# Reading a minibinder's interface with a dienelactone hydrolase family protein

The target, a dienelactone hydrolase family protein from Myxococcota: MTTKVTFSTKAGGTIEGALCEPPGAGVTGALVVVHEWHGLNEVMKLHCERFAQAGFLALVPDLFHGKVAKDDDEAAKLLGTFDFQKAVGEIGETVAYLRSHPRCNGRVAVTGFCLGGALTLAAARYIPALAAAVPFYGLPRFPSDEFTNVKAPICGHYARVDDWANPSVAEEIQRKVRAGGGQMDLYIYDAGHAFMRSTDSSRYEPKSAELAWQRTVDFLQRHIG

The starting design, a 63-residue minibinder: MEKRILDVHPIPRARLPGGIVEVEFIFFVQNEDGSNKNYIVETKINPSDFDIDKISEKFLKSI

Predicted starting complex, target first:
């Protein structure tokens, strides 16, 4: 069941999103799914529904507040005024909302794609009591030493051919997480950027996407199941 | 606190003679006071010299 939801923040604002409930009536782990630079579009709803079918309470917060880019030119314009720090705060509010949801077992993870992958790693660093994080081909650019202070286990998925979210930076982040005593699994695929984007035949790489999906579900079952 | 780049997005805009690419970089910067400012920087690069971290470091020093 996929529904539009609206919830209040502690500061008195509101966040909208797509909530995808798993089949049945049971209590389960929950997942914030952070969208790409195009916004809360078709592929993000498909990912949300796929996570629900895998047994998780999934929510995609609308970090572009009603805007959806039709193409990369529109996405670039939206990024021009995008408040990265505010978005991390909205992810934290979404975690709190899910943690209190009747169908949530109290464990909430964050996952995300591209821009959402970078925000997922930022969330792992800055949102307390996060149960797990699963970034896809996204990296923040703040100093990697910040990651010596990450408690949440991380399962990262990166593309070998990706000049933006390059594997060498992901490997440096993994080293910093581990140096601080944390856990980070890191998988690098023979694919390009956005290989999970099933609605874009120029990006989608089905072998890599299926393997990354299987690894993600297994990881989430261990940490929020 | 020091000014820092939170993230950066390169957007290729045009291919020019000699294999040069015009790229629009969007830098998400956190200022010393905790406020945020985005910078949109257009530049021309040789793809063989593309290094987002070096470009980001140079940009940060310029502001």
């Amino acid at each position: 069941m996929t529904t539009k939801v609206t919830f209040s923040t502690k500061a008195g604002g509101t966040i909208e999103g797509a909530l995808c409930e798993p089949p049945g009536a049971g209590v389960t782990g929950a997942l914030v799914v952070v969208h790409e630079w195009h916004g809360l579009n078709e592929v993000m709803k498909l990912h949300c529904e796929r996570f629900a079918q895998a047994g998780f309470l999934a929510l995609v917060p609308d970090l572009f507040h009603g805007k959806v880019a039709k193409d990369d030119d529109e996405a670039a314009k939206l990024l021009g005024t995008f408040d990265f720090q505010k978005a991390v705060g909205e992810i934290g509010e979404t975690v709190a909302y899910l943690r209190s949801h009747p169908r949530c077992n109290g464990r909430v993870a964050v996952t995300g794609f591209c821009l959402g992958g970078a925000l997922t790693l930022a969330a792992a660093r800055y949102i307390p009591a996060l149960a797990a994080a699963v970034p896809f081909y996204g990296l923040p650019r703040f100093p990697s030493d910040e990651f010596t202070n990450v408690k949440a286990p991380i399962c990262g998925h990166y593309a070998r051919v990706d000049d933006w979210a390059n594997p060498s930076v992901a490997e440096e982040i993994q080293r910093k997480v581990r140096a601080g005593g944390g856990q980070m699994d890191l998988y690098i695929y023979d694919a390009g950027h956005a290989f999970m984007r099933s609605t874009d035949s120029s990006r989608y790489e089905p072998k890599s996407a299926e393997l990354a999906w299987q690894r993600t579900v297994d990881f989430l079952q261990r940490h929020i199941g | 606190m020091e000014k820092r780049i939170l993230d950066v997005h390169p957007i290729p805009r045009a291919r020019l003679p000699g294999g040069i690419v015009e790229v629009e970089f969007i830098f998400f910067v956190q200022n010393e006071d905790g406020s945020n400012k985005n910078y949109i920087v257009e530049t021309k690069i040789n793809p063989s010299d593309f290094d987002i971290d070096k470009i980001s470091e140079k940009f940060l020093k310029s502001i």

The site mixes helices and loops. It offers greasy side chains (Trp37, Leu79, Phe84, Trp164), charged ones (Asp73, Arg141, Glu146) and exposed backbone. The binder meets it with three strands, a loop and a helix, and its first strand forms backbone hydrogen bonds with target Arg141 and Phe142.

Every structure and outcome here comes from computer prediction, with nothing measured. Each mutant is built on, and compared with, the best design so far, called the current lead.

## The edge near target Asp73 and Ala76

Problem: Binder Glu24, on strand 2, only grazes target Ala76. What happens on changing Glu24 to Leu?

Solution: The mutant is a far poorer predicted binder, and the model cannot place it reliably. So faint a contact does not explain the loss.

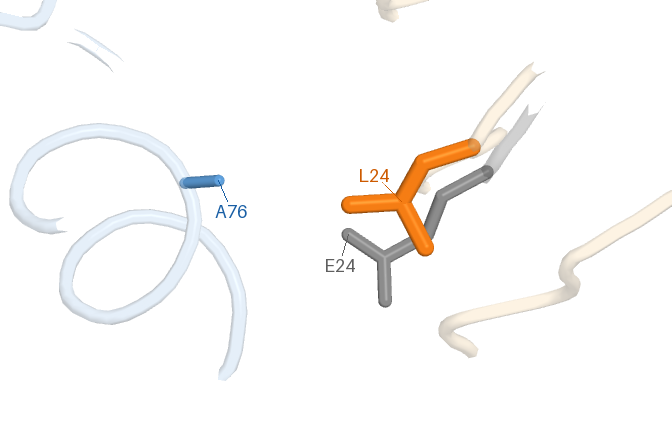
Glu24 to Leu beside target Ala76, with the old side chain gray, the new one orange and target residues blue. In every panel, a dashed line is a polar contact in that particular model; the description keeps to bonds found in a majority of the models.

Problem: Binder Arg13 forms a salt bridge with target Asp73, and binder Phe28 rests on target Leu79, Phe82 and Phe84. How does a mutant with Arg13 to Leu and Phe28 to Glu fare?

Solution: It is a much poorer predicted binder, with no trustworthy arrangement on the target. One mutation removes a charge pair and the other brings charge to a greasy patch, so either could be responsible.

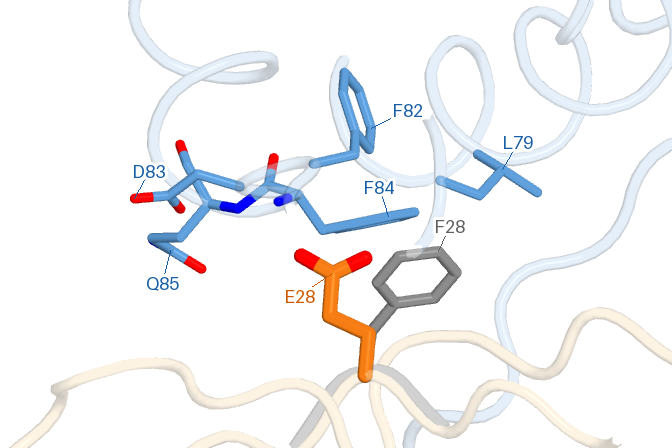
Phe28 to Glu, laid onto the earlier design's pose, near target Leu79, Phe82 and Phe84.

Problem: Strand 1 reaches target Asp73 through the binder's Arg13. What does Arg13 to Asn do alone?

Solution: A far poorer predicted binder results, its placement uncertain. Asparagine is polar but short and neutral, which suggests that the position needs arginine's reach, its charge or both.

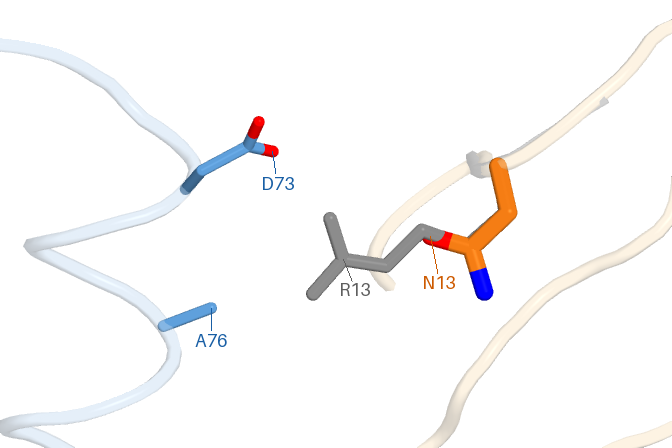
Arg13 to Asn, laid onto the earlier design's pose, near target Asp73 and Ala76.

Problem: Binder Ile26, on strand 2, lies against target Ala76 and Leu79. What follows from Ile26 to Trp?

Solution: This is a much poorer predicted binder, and no dependable complex emerges. Both side chains are hydrophobic, so the likely trouble is fitting a large, rigid ring against the target's helix.

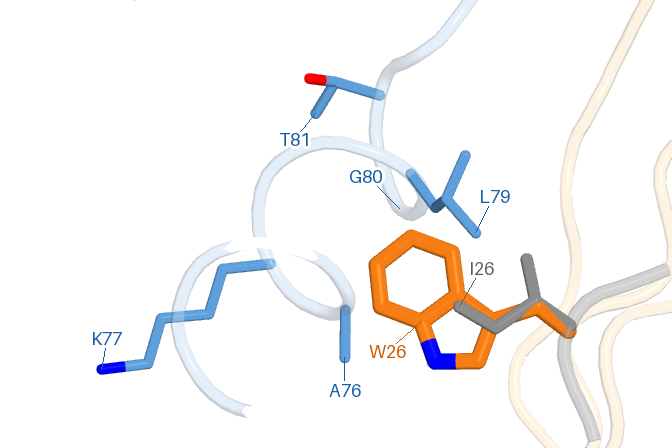
Ile26 to Trp, laid onto the earlier design's pose, with target Ala76, Leu79 and Gly80.

## Around target Arg141 and Phe84

Problem: Asp53, on the binder's helix, forms a salt bridge with target Arg141. What is the effect of Asp53 to Asn?

Solution: The mutant comes out a far poorer predicted binder, without a convincing pose. Asparagine keeps nearly the same shape, so the missing negative charge is the probable cause.

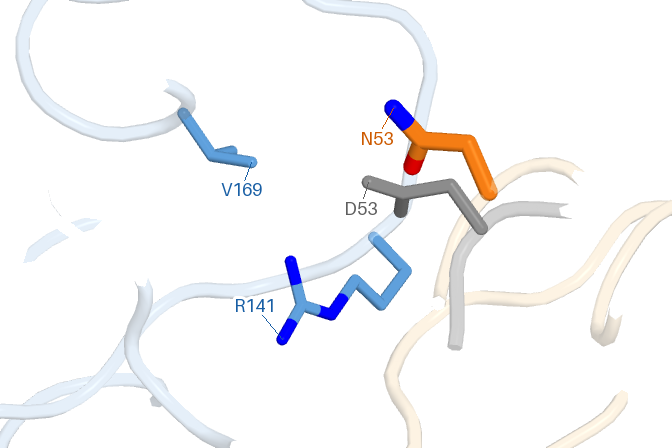
Asp53 to Asn near target Arg141 and Val169.

Problem: Binder Leu6 leans on target Phe84, while its backbone hydrogen-bonds with target Arg141 and Phe142. How does Leu6 to Thr compare?

Solution: It makes a much poorer predicted binder that cannot be docked with confidence. Threonine can offer the same backbone bonds, but its shorter side chain may cover the target's Phe84 less well.

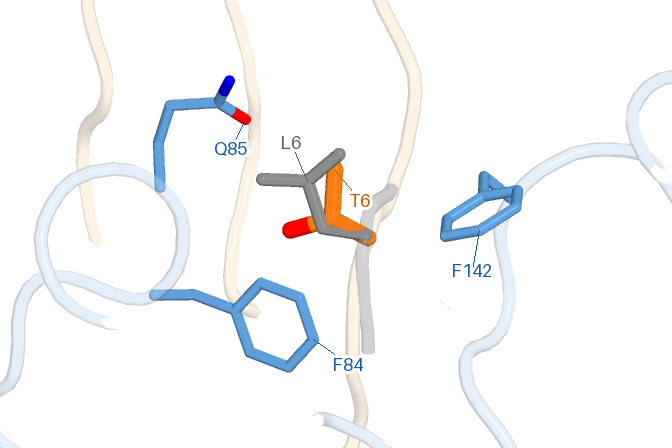
Leu6 to Thr, laid onto the earlier design's pose, near target Phe84, Gln85 and Phe142.

Problem: Valine has roughly threonine's shape without the hydroxyl. At the same contact with target Phe84, what does the binder mutation Leu6 to Val give?

Solution: It too gives a far poorer predicted binder with an unresolved placement. Polarity therefore cannot be the whole story. Both replacements are short and branch next to the backbone, so leucine's length and shape seem to matter.

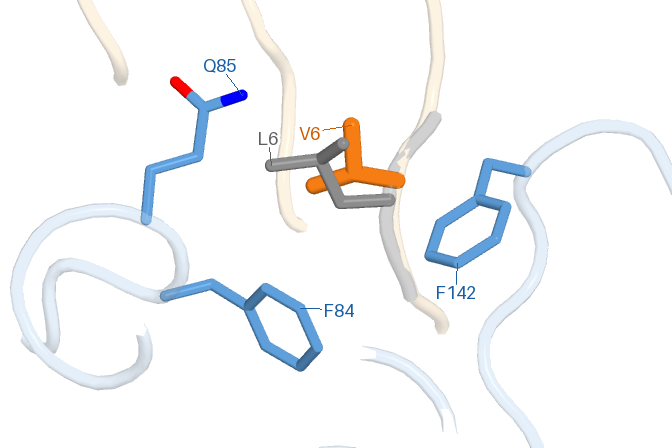
Leu6 to Val near target Phe84, Gln85 and Phe142.

Problem: Binder Asn36, on strand 3, hydrogen-bonds to target Asp83 and touches target Gln85. What comes of Asn36 to Gln?

Solution: The mutant is a better predicted binder and becomes the current lead. Gln36 hydrogen-bonds to the backbone of target Phe82, Phe84 and Gln85, and nestles against target Asp83 and Phe84. The backbone of binder Gly34 also gains a bond to target Gln85. The extra methylene probably brings the amide within reach of the target's main chain.

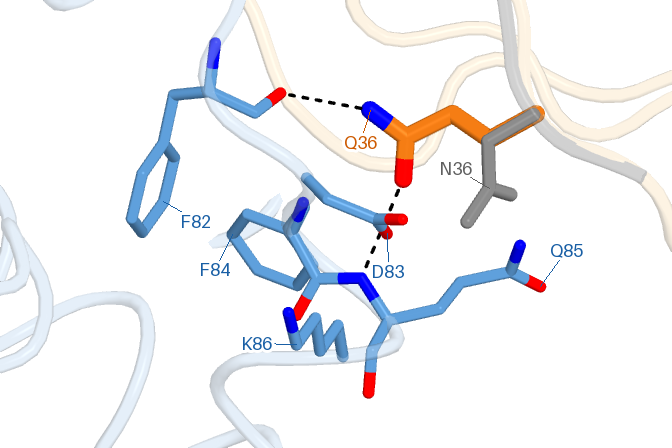
Asn36 to Gln beside target residues Phe82 through Lys86.

## The binder's N-terminus and strand 2

Problem: Binder Lys3 has no lasting target contact, and binder Glu24 just brushes target Ala76. How does the current lead respond to Lys3 to Arg with Glu24 to Leu?

Solution: The pair yields a far poorer predicted binder. Arg3 stays free of steady contacts, and Leu24 still only skims target Ala76. Binder His9 picks up target Trp37, but binder Ile5 loses its backbone bond with target Phe142. Leu24 is the likelier cause given its earlier result alone, though Arg3 may contribute.

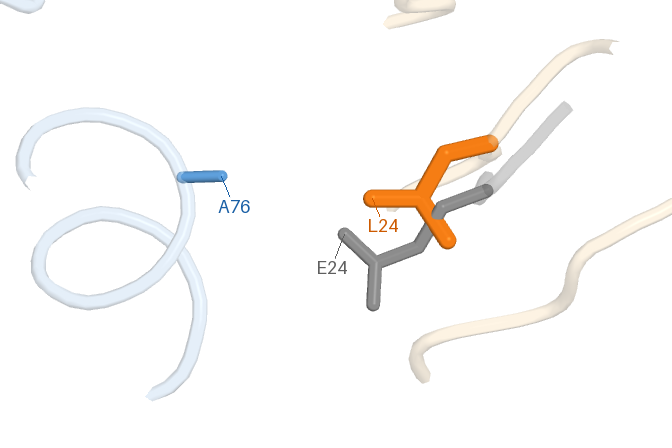
Glu24 to Leu, from the mutant also carrying Arg3, beside target Ala76.

Problem: Binder Val21 makes no steady contact with the target. What if Val21 to Leu accompanies Glu24 to Leu, at the fringe of target Ala76?

Solution: Here is another much poorer predicted binder, with no credible pose. Val21 to Leu is never tried alone, but every mutant carrying Leu24 fares badly. Glutamate may help the binder's own fold or charge balance, though the contacts cannot say.

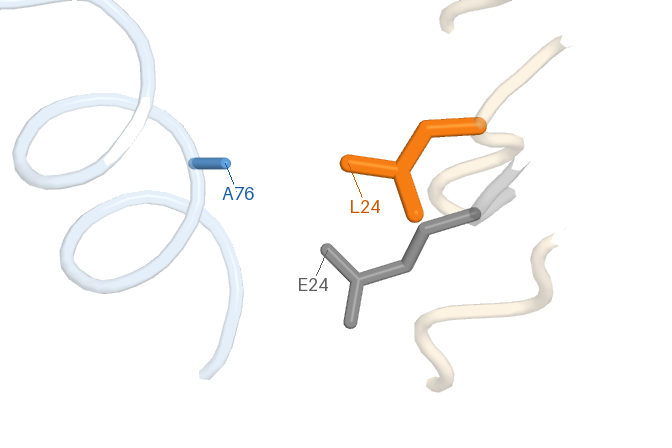
Glu24 to Leu, from the mutant also carrying Leu21, near target Ala76.

## Strand 1 and the side facing target Trp164

Problem: In the current lead, binder Asp7 sits against target Phe84 and Pro140, and binder Ile52 against target Arg141 and Trp164. What do Asp7 to Tyr and Ile52 to Met do together?

Solution: They produce a better predicted binder, which takes over as the current lead. Tyr7 contacts target Phe84, Leu115 and Ala118, while Met52 keeps target Arg141 but not Trp164. Binder His9 trades target Leu115 for Trp37, and binder Leu6 loses its backbone bond with target Phe142. A ring plausibly suits this hydrophobic pocket better than a carboxylate, but neither mutation can be credited separately.

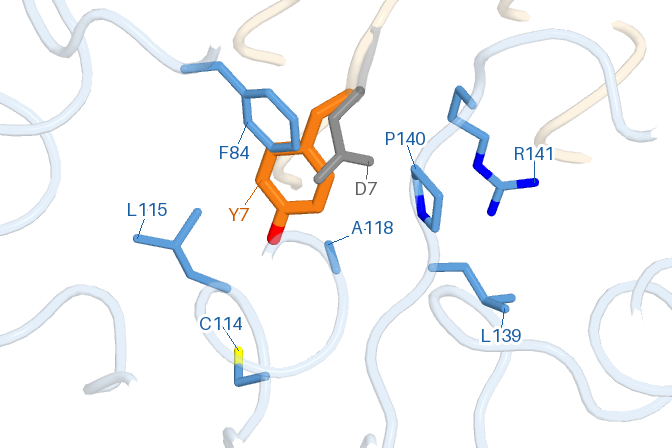
Asp7 to Tyr among target Phe84, Leu115, Ala118, Leu139 and Pro140.

Problem: Binder Tyr7 now lies among target Phe84, Leu115 and Ala118. What about Tyr7 to Lys?

Solution: Lysine leaves a far poorer predicted binder whose position is in doubt. A flexible, positively charged chain probably fills this greasy pocket badly, and target Arg141 nearby may repel it.

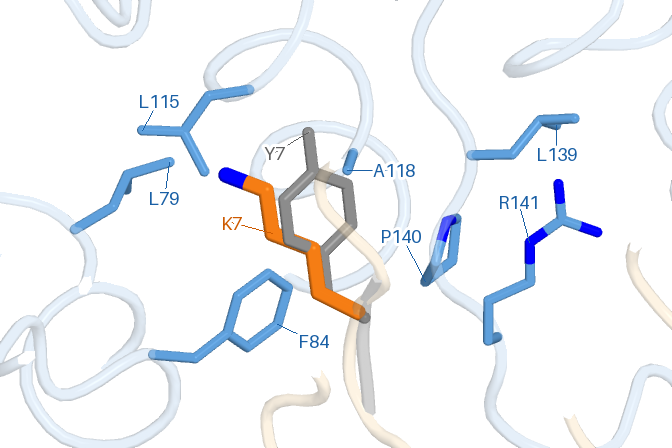
Tyr7 to Lys, laid onto the earlier design's pose, among target Phe84, Leu115, Ala118 and Arg141.

Problem: Phe50, in a binder loop, rests on target Asp163. How does Phe50 to Ile turn out?

Solution: A better predicted binder emerges and is carried forward as the current lead. Ile50 touches both Asp163 and Trp164 of the target, and binder Val23 now meets Trp164 too. The smaller side chain may let the binder close in around that ring.

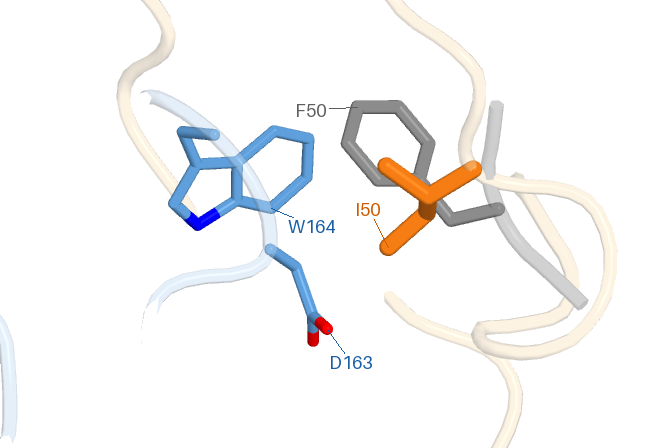
Phe50 to Ile beside target Asp163 and Trp164.

Problem: Binder Ile5 hydrogen-bonds to target Phe142, backbone to backbone. What does Ile5 to Val change?

Solution: The mutant is about as good a predicted binder, so the current lead stays. Val5 keeps the bond and adds a contact with target Arg141. Both residues suit strands, and the position seems to work mainly through its backbone.

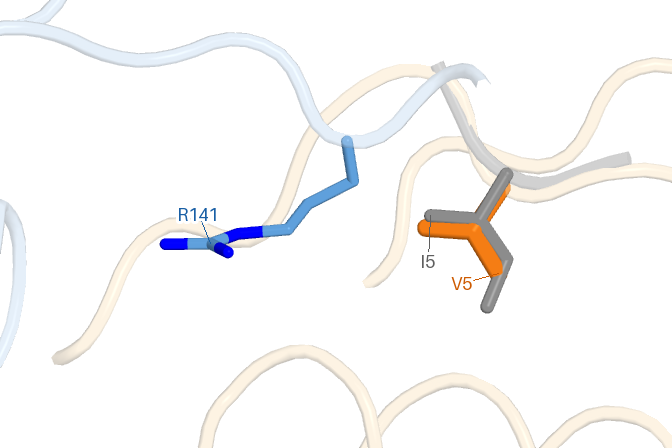
Ile5 to Val beside target Arg141.

Problem: Binder Phe28 covers target Leu79 and Phe82, and binder Ile50 touches target Asp163 and Trp164. Where do Phe28 to Ser and Ile50 to Tyr leave the design?

Solution: The result is a poorer predicted binder, and neither mutation is kept. Ser28 scarcely reaches target Phe82 and Phe84, and Tyr50 retains only target Asp163. Target Trp164 loses binder Pro12, Val23 and Phe25, although it gains binder Tyr7 and a bond to the backbone of binder Val8. Tyr7 also reaches target Leu79. Lost hydrophobic cover at position 28, renewed bulk at position 50, or both could account for the decline.

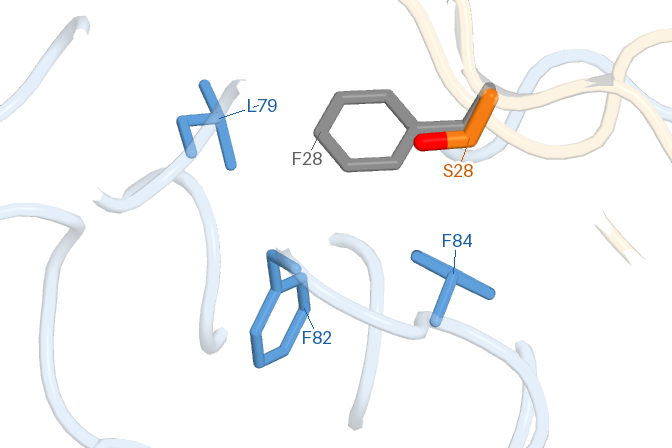
Phe28 to Ser near target Leu79, Phe82 and Phe84.

## The whole interface

The best design carries Asn36 to Gln, Asp7 to Tyr, Ile52 to Met and Phe50 to Ile. It is a far better predicted binder than the starting design, with a confidently modelled interface.

Its sequence: MEKRILYVHPIPRARLPGGIVEVEFIFFVQNEDGSQKNYIVETKINPSDIDMDKISEKFLKSI

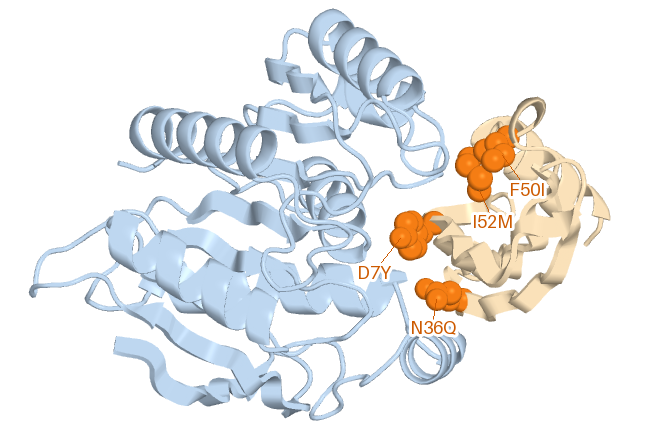
The final complex, with the target pale blue, the binder pale orange and side chains that differ from the start as orange spheres.

The predictions favor a first strand that pairs with the backbone of target Arg141 and Phe142, with isoleucine or valine at binder position 5. Along it, they favor leucine at 6 against target Phe84, and tyrosine at 7 among target Phe84, Leu115, Ala118 and Leu139.

Moderate hydrophobic side chains suit binder positions 26, against target Ala76 and Leu79, and 50, against target Trp164. Binder Met52 also meets Trp164 in the final model, and binder Phe28 covers target Leu79 and Phe82, though neither is tested alone. Glutamine at binder position 36 reaches the target's exposed backbone. The predictions also favor keeping the salt bridges from binder Arg13 to target Asp73 and from binder Asp53 to target Arg141.

In the binder, they argue against neutralizing either bridge, shortening Leu6, putting lysine at 7 or tryptophan at 26, and replacing Glu24 with leucine, however little it appears to touch.